The starting design was an antibody Fv modelled against a DUF2283 domain-containing protein from Faecalibaculum rodentium. Its heavy-chain loops lay across the target's strands, with the light chain alongside. Every structure and outcome here was computed, and no binding was measured.

Target: MLSIKNPKIDYDSTYDVLYVRLNDSTNVYGDEEPDNLVFFRDLDTDEFVGITIMDYLHMLKTGDSRLSSVPANIDLSAINKSLNLRA

Starting design, numbered sequentially along each chain: VH: EVQLLESGPGLVKPSQTLSLTCTVSGGSISRLIYDWSWIRQHPGKGLEWIGYIFPRRGTDYNPSLKSRVAMSVDTSKNQFSLTLSSVTAADTAVYYCARRIPLFKIFDIWGQGTLVTVSS VL: DIQMTQSPSSLSASVGDRVTIACRASQSISDDLNWYQQKPGKAPKLLIYAASSLQSGVPSRFSGSGSGTDFTLTISSVRPEDFATYFCQQSYTVPLTFGQGTKVDIK

Computed backbone of the complex, before any changes:
């Protein structure tokens, strides 16, 4: 599944946090379920804006089921390759 | 409406420890979507980032201050705090607390600022 | 550490003028550049993030451009409320650093 927009991806290797932004709207709210994941949506339109995943590399290595909550249009395999991250 | 307010002594003697608290109202400090920062502005100079604290993870401090600075969070009071030890006149500044949205890499909400003067 | 150099340090403008402020980073910061406005006695207010994205509620006369090391803030037609000091700030890596500011005064 491919994102419709060119996502901006950032990985904080110090704290193991992945940031993926699909939309430039800063008028957002965050849904923090499941724990360690934050789903950002536009306050007015509810359009998906981006996601924050804490303990990301750890979740990859342990096969954490919370990663299944990531929307299918975010290609984690492509992101991992572009960041040179290994499960 | 989320608001941030700095509090603490306005005058600190050299060699002592400066302590400031930022009180967050209208929102929770424990939300995962934010981290919390201290930024200072020296008289007649620009802004200097002091550090930020990330909920449940840790802190990053400006290397220029790292040996003297500590930050902490008190979730029960919805506050975060700064201590800066061994102060000198060079630490005189307006101190701001600020909210950061890491996804966008922005400081979107700032406190009003509090002047701290280091003087004998 | 990434040094942020603004130019000019100050300028005078009349209402309606086009104002341009430059910011240079000592190394590439991609588009991780923010612009803040600060009025006397007030905290900074975010105007532009990611080099060119306009923060919600900011008038469209403000625009940002650039990537890498060279960035520009433009006010297309300055208004009385725009007389303030402007700071660029890199958000590429810690320590987060600010330019020294550009004061925009009424002519």
């Amino acid at each position: 599944m491919l994102s419709i927009k060119n996502p901006k991806i950032d990985y904080d290797s110090t704290y193991d946090v992945l940031y993926v932004r699909l939309n430039d709207s800063t008028n957002v709210y965050g849904d923090e379920e499941p724990d360690n994941l934050v789903f950002f949506r536009d306050l007015d339109t509810d359009e998906f804006v981006g996601i924050t995943i804490m303990d990301y590399l750890h979740m990859l290595k342990t096969g954490d089921s919370r990663l299944s909550s990531v929307p299918a249009n975010i290609d984690l395999s492509a992101i991992n390759k572009s960041l040179n991250l290994r499960a | 409406e989320v608001q941030l307010l700095e509090s603490g002594p306005g005058l600190v003697k050299p060699s002592q420890t400066l302590s400031l608290t930022c009180t967050v109202s209208g929102g929770s400090i424990s939300r995962l979507i934010y981290d919390w920062s201290w930024i200072r502005q020296h008289p007649g100079k620009g802004l200097e980032w002091i550090g930020y604290i990330f909920p449940r993870r840790g802190t990053d401090y400006n290397p220029s201050l790292k040996s003297r600075v500590a930050m902490s969070v008190d979730t029960s009071k919805n506050q975060f705090s700064l201590t800066l030890s061994s102060v000198t006149a060079a630490d005189t500044a307006v101190y701001y607390c600020a909210r950061r949205i890491p996804l966008f890499k922005i400081f979107d909400i700032w406190g009003q600022g509090t002047l701290v003067t280091v003087s004998s | 550490d990434i040094q942020m150099t603004q130019s000019p340090s100050s300028l005078s403008a009349s209402v309606g003028d086009r104002v341009t402020i430059a910011c240079r980073a000592s190394q590439s910061i991609s588009d991780d550049l923010n612009w803040y406005q600060q009025k006397p006695g007030k905290a900074p207010k975010l105007l532009i993030y990611a080099a060119s994205s306009l923060q919600s509620g900011v008038p469209s006369r403000f625009s940002g451009s650039g990537s890498g090391t060279d960035f520009t803030l433009t006010i297309s037609s300055v208004r009385p409320e725009d007389f303030a000091t402007y700071f660029c700030q890199q958000s590429y890596t810690v320590p987060l650093t600010f330019g020294q500011g550009t004061k925009v005064d009424i002519k």

In CDR-H3, heavy-chain Leu103 rested on target Tyr19, Arg21 and Phe40, while heavy-chain Phe104 lay against target Arg21, Ser25, Thr26, Val28 and Val49. CDR-H1 covered target Val38 and Met54, CDR-H2 reached target Tyr15, and the light chain met target Lys8, Asp24 and Thr26. This design was the initial template, the running best on which swaps were made.

The first design put glycine in place of heavy-chain Leu32, arginine in place of heavy-chain Lys105, and asparagine and serine in place of light-chain Asp31 and Asp32. It ranked worse. Glycine gave up leucine's packing on target Val38 and Met54, and both salt bridges to target Lys8 vanished. Either loss could have mattered.

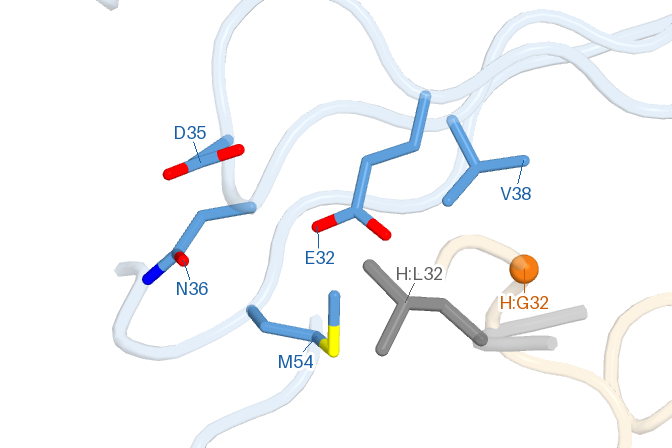
Glycine (orange) in place of heavy-chain Leu32 (gray), with target Glu32, Val38 and Met54 (blue). Throughout, dashed lines are the polar contacts of just the one model drawn; a bond that most other predictions lack is treated as absent in the text.

Glutamine, methionine and arginine in place of heavy-chain Ile33, Phe54 and Leu103 ranked far worse. No reliable pose emerged, though the hydrophobic patch around target Phe40 may have suited arginine poorly.

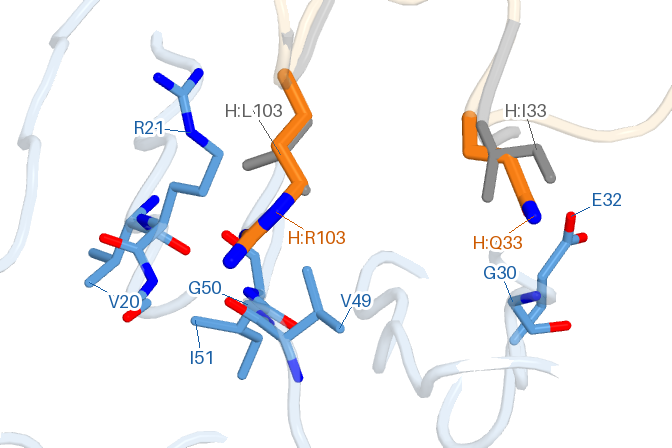
Arginine and glutamine in place of heavy-chain Leu103 and Ile33, overlaid on the template's pose near target Arg21 and Gly30.

Alanine and glutamine in place of heavy-chain Leu103 and Lys105 were predicted to be strongly deleterious. The antibody could not be placed with confidence. The swaps shortened a central side chain and removed the charge that had paired with target Asp10.

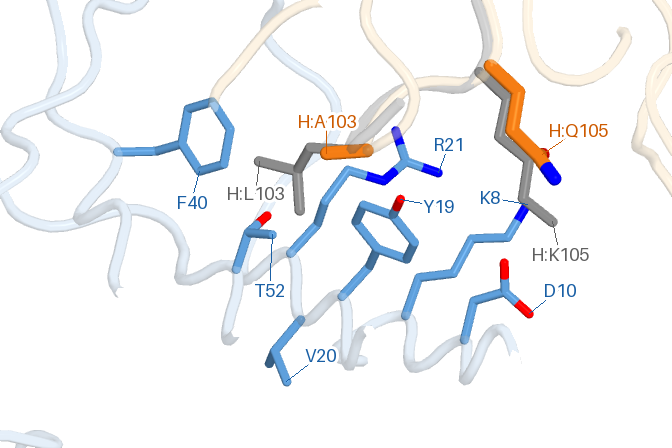
Alanine and glutamine in place of heavy-chain Leu103 and Lys105, with target Asp10, Tyr19 and Phe40.

Next came aspartate, tyrosine and methionine in place of heavy-chain Ile33, Gly58 and Phe104, with valine in place of light-chain Asp31. This ranked far worse. An aromatic ring and a partner for target Lys8 were gone, but the uncertain pose left the cause open.

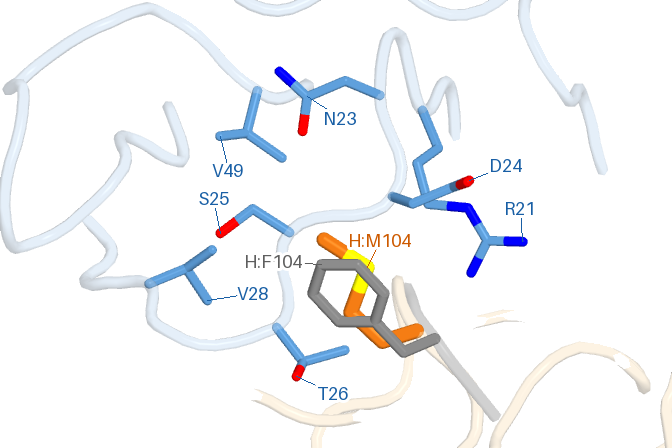
Methionine in place of heavy-chain Phe104, with target Arg21, Thr26 and Val28.

Leucine, lysine and alanine in place of heavy-chain Phe54, Arg57 and Leu103 were predicted to be neutral, leaving the template unchanged. Alanine still touched target Tyr19 and Phe40 and kept the backbone hydrogen bond to target Arg21. The poor ranking of the earlier alanine design may therefore have involved the loss of heavy-chain Lys105, or the CDR-H2 swaps may have compensated here.

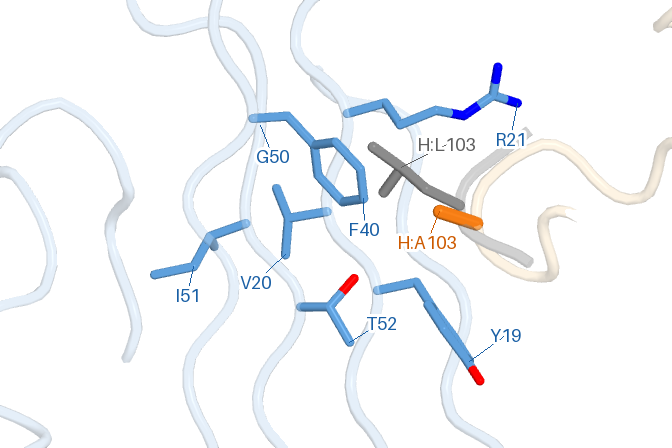
Alanine in place of heavy-chain Leu103, with target Tyr19, Arg21 and Phe40.

Glutamate in place of heavy-chain Ile33, with threonine in place of light-chain Ser53, ranked better and became the template. Glutamate stayed against target Phe40 and added a hydrogen bond to the backbone of target Gly30. Threonine, one methyl larger than serine, settled against target Asp24. Either could explain the gain.

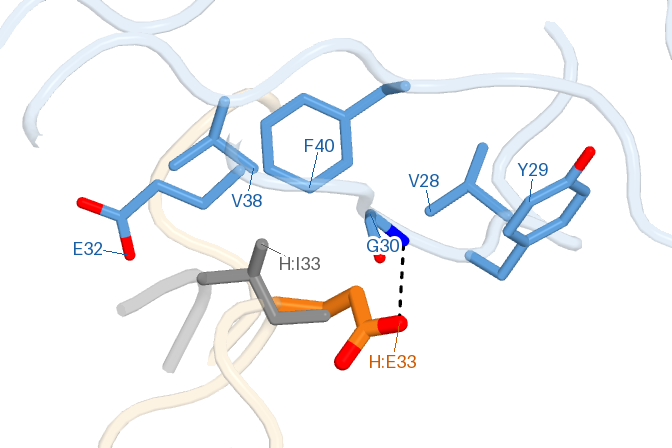
Glutamate in place of heavy-chain Ile33, with target Tyr29, Gly30 and Phe40.

Leucine, lysine and phenylalanine in place of heavy-chain Phe54, Arg57 and Ile101 were predicted to be beneficial, and all were carried forward. Isoleucine had only grazed target Thr26, whereas the new ring reached target Val28 and Phe40. That extra hydrophobic cover is a plausible cause, though it was never isolated. Heavy-chain Glu33 meanwhile lost its new hydrogen bond.

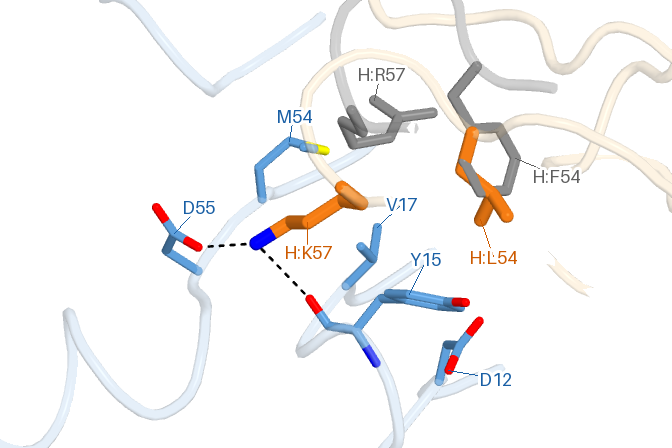
Lysine and leucine in place of heavy-chain Arg57 and Phe54, with target Tyr15, Met54 and Asp55.

A design with phenylalanine, arginine and threonine in place of heavy-chain Tyr34, Lys57 and Asp60 ranked about level and was set aside. Arginine formed a salt bridge with target Asp55, while neither ring at heavy-chain position 34 made steady contact.

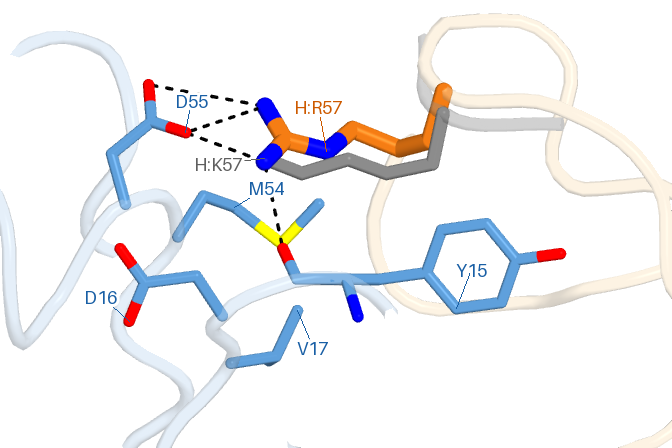
Arginine in place of heavy-chain Lys57, with target Tyr15, Met54 and Asp55.

On their own, arginine and threonine in place of heavy-chain Lys57 and Asp60 were again predicted to be neutral and were not kept. The bridge to target Asp55 appeared, perhaps offset by the loss of one between heavy-chain Arg56 and target Glu32.

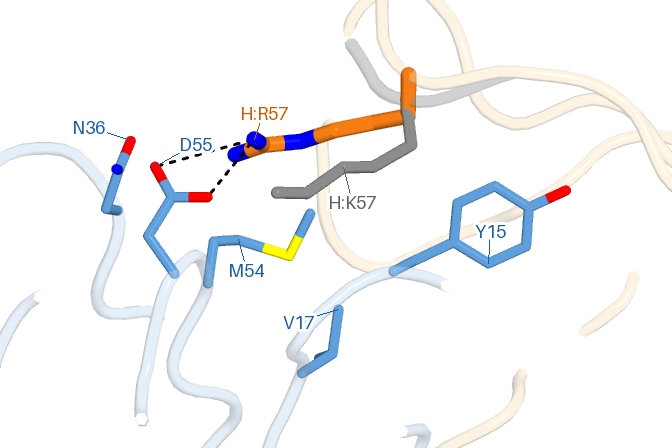
Arginine in place of heavy-chain Lys57, with target Tyr15, Asn36 and Asp55.

The next design had lysine and methionine in place of heavy-chain Leu32 and Phe101, and arginine and phenylalanine in place of light-chain Tyr49 and Ala50. It ranked far worse and was dropped. Lysine gained a salt bridge to target Glu32 but left target Asn36 and Val38, and methionine lost the ring's packing on target Val28 and Phe40. The lost packing may have outweighed the new charge pair, though the light-chain swaps could also have contributed.

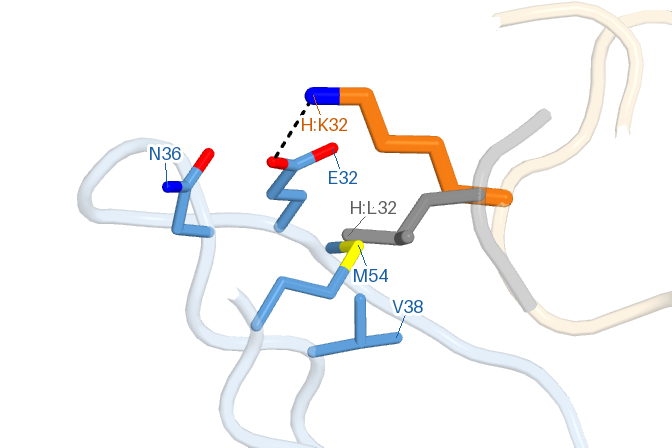
Lysine in place of heavy-chain Leu32, with target Glu32, Asn36, Val38 and Met54.

Glycine, arginine, threonine and isoleucine in place of heavy-chain Arg56, Lys57, Asp60 and Leu103 ranked better, giving a new template. Since the middle two had been neutral together, glycine or isoleucine probably contributed. The contacts did not show how: isoleucine kept leucine's partners, and glycine gave up target Glu32 and Met54.

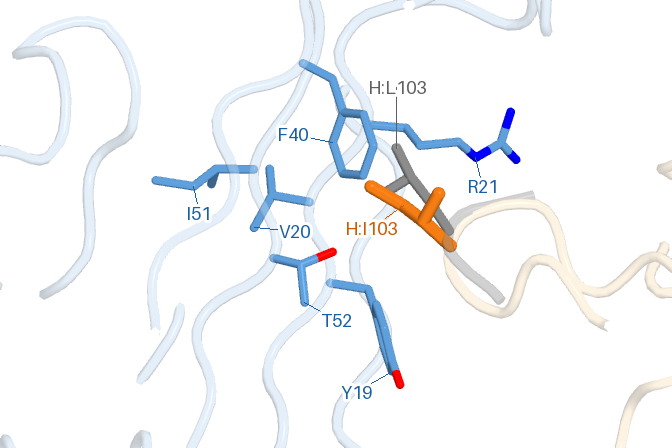
Isoleucine in place of heavy-chain Leu103, with target Tyr19, Arg21 and Phe40.

On the new template, valine and isoleucine in place of heavy-chain Leu32 and Thr60 ranked worse. The shorter valine no longer reached target Asn36 or Val38, and isoleucine traded hydrogen bonds to target Tyr15 for packing.

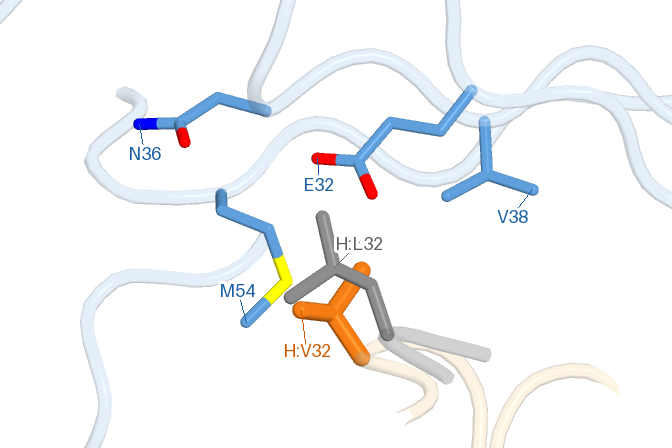
Valine in place of heavy-chain Leu32, with target Glu32, Asn36, Val38 and Met54.

Glycine, arginine, tryptophan and valine in place of heavy-chain Leu32, Tyr52, Pro102 and Ile103 were predicted to be strongly deleterious. There was no dependable pose, but replacing a compact proline beside target Tyr19 may have distorted CDR-H3.

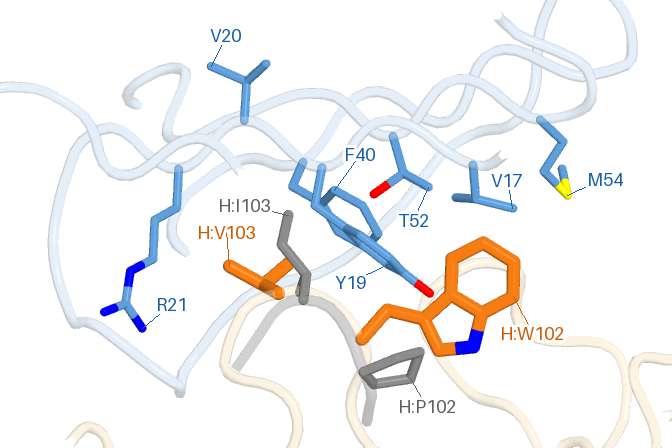
Valine and tryptophan in place of heavy-chain Ile103 and Pro102, with target Tyr19, Arg21 and Phe40.

Isoleucines in place of heavy-chain Glu33 and Phe101, with leucines in place of heavy-chain Pro102 and Ile103, ranked far worse. Three swaps undid earlier changes, and heavy-chain positions 101 and 102 now only brushed the target, suggesting a less snug CDR-H3.

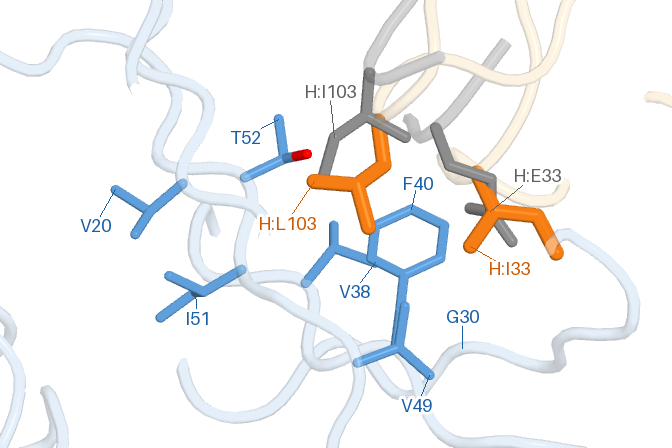
Leucine and isoleucine in place of heavy-chain Ile103 and Glu33, with target Gly30, Val38, Phe40 and Val49.

A design with isoleucines in place of heavy-chain Tyr52 and Phe104 and glycine in place of light-chain Gln55 also ranked far worse. Its placement was uncertain, but it had lost both a ring and a hydrogen-bonding side chain that met target Thr26.

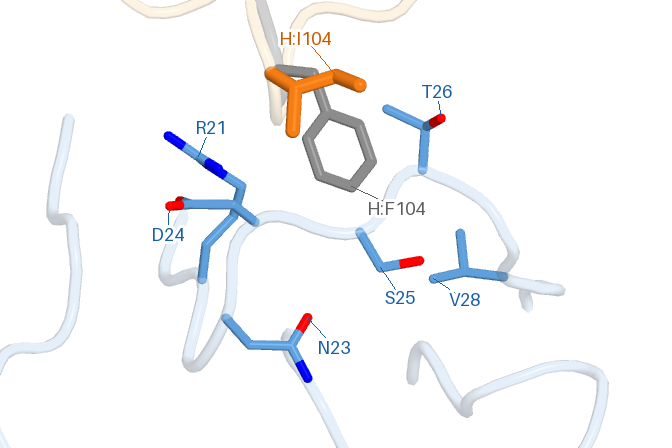
Isoleucine in place of heavy-chain Phe104, overlaid on the template's pose near target Arg21, Thr26 and Val28.

Aspartate and tyrosine in place of heavy-chain Gly58 and Phe104, with leucine in place of light-chain Tyr49, were predicted to be neutral and were not kept. The new tyrosine preserved the ring's contacts and hydrogen-bonded to the backbone of target Ser25, while leucine lost a hydrogen bond to target Asp24.

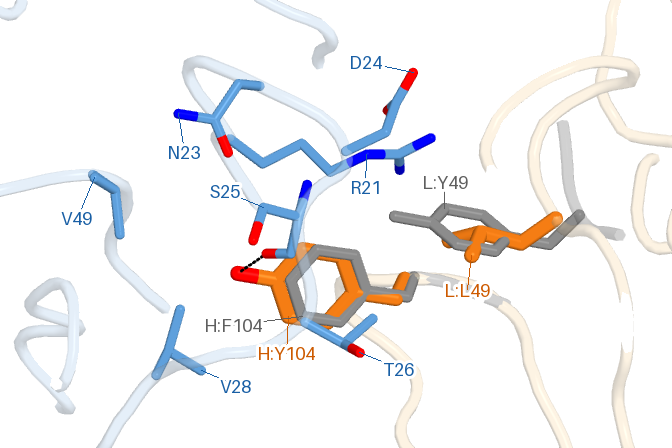
Tyrosine in place of heavy-chain Phe104 and leucine in place of light-chain Tyr49, with target Asp24, Ser25 and Thr26.

The best design overall ranked far better than the start and had a confidently predicted interface. It carried heavy-chain Glu33, Leu54, Gly56, Thr60, Phe101 and Ile103, plus light-chain Thr53, with heavy-chain Arg57 restored.

Final design: VH: EVQLLESGPGLVKPSQTLSLTCTVSGGSISRLEYDWSWIRQHPGKGLEWIGYILPGRGTTYNPSLKSRVAMSVDTSKNQFSLTLSSVTAADTAVYYCARRFPIFKIFDIWGQGTLVTVSS VL: DIQMTQSPSSLSASVGDRVTIACRASQSISDDLNWYQQKPGKAPKLLIYAASTLQSGVPSRFSGSGSGTDFTLTISSVRPEDFATYFCQQSYTVPLTFGQGTKVDIK

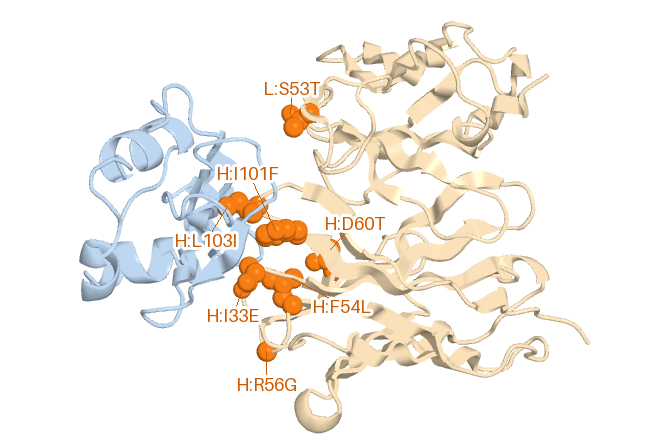
The final complex, with the target pale blue, the binder pale orange and side chains changed from the start as orange spheres.

The predictions favored a hydrophobic CDR-H3 over target Tyr19, Val28 and Phe40: heavy-chain Phe101, Pro102, an aliphatic residue such as isoleucine at 103, and an aromatic ring at 104. Around it, they favored heavy-chain Leu32 and Glu33 near target Val38, a hydrogen-bonding side chain at heavy-chain 60 for target Tyr15, and light-chain Thr53 and Gln55 along target Asp24 and Thr26. Heavy-chain Lys105 and light-chain Asp31 supplied opposite charges for target Asp10 and Lys8.

Because swaps came in groups, these preferences are inferences. The changes to avoid, as modelled, were shrinking or charging heavy-chain Leu32, removing the CDR-H3 rings or proline, and giving up hydrophobic packing for an extra salt bridge.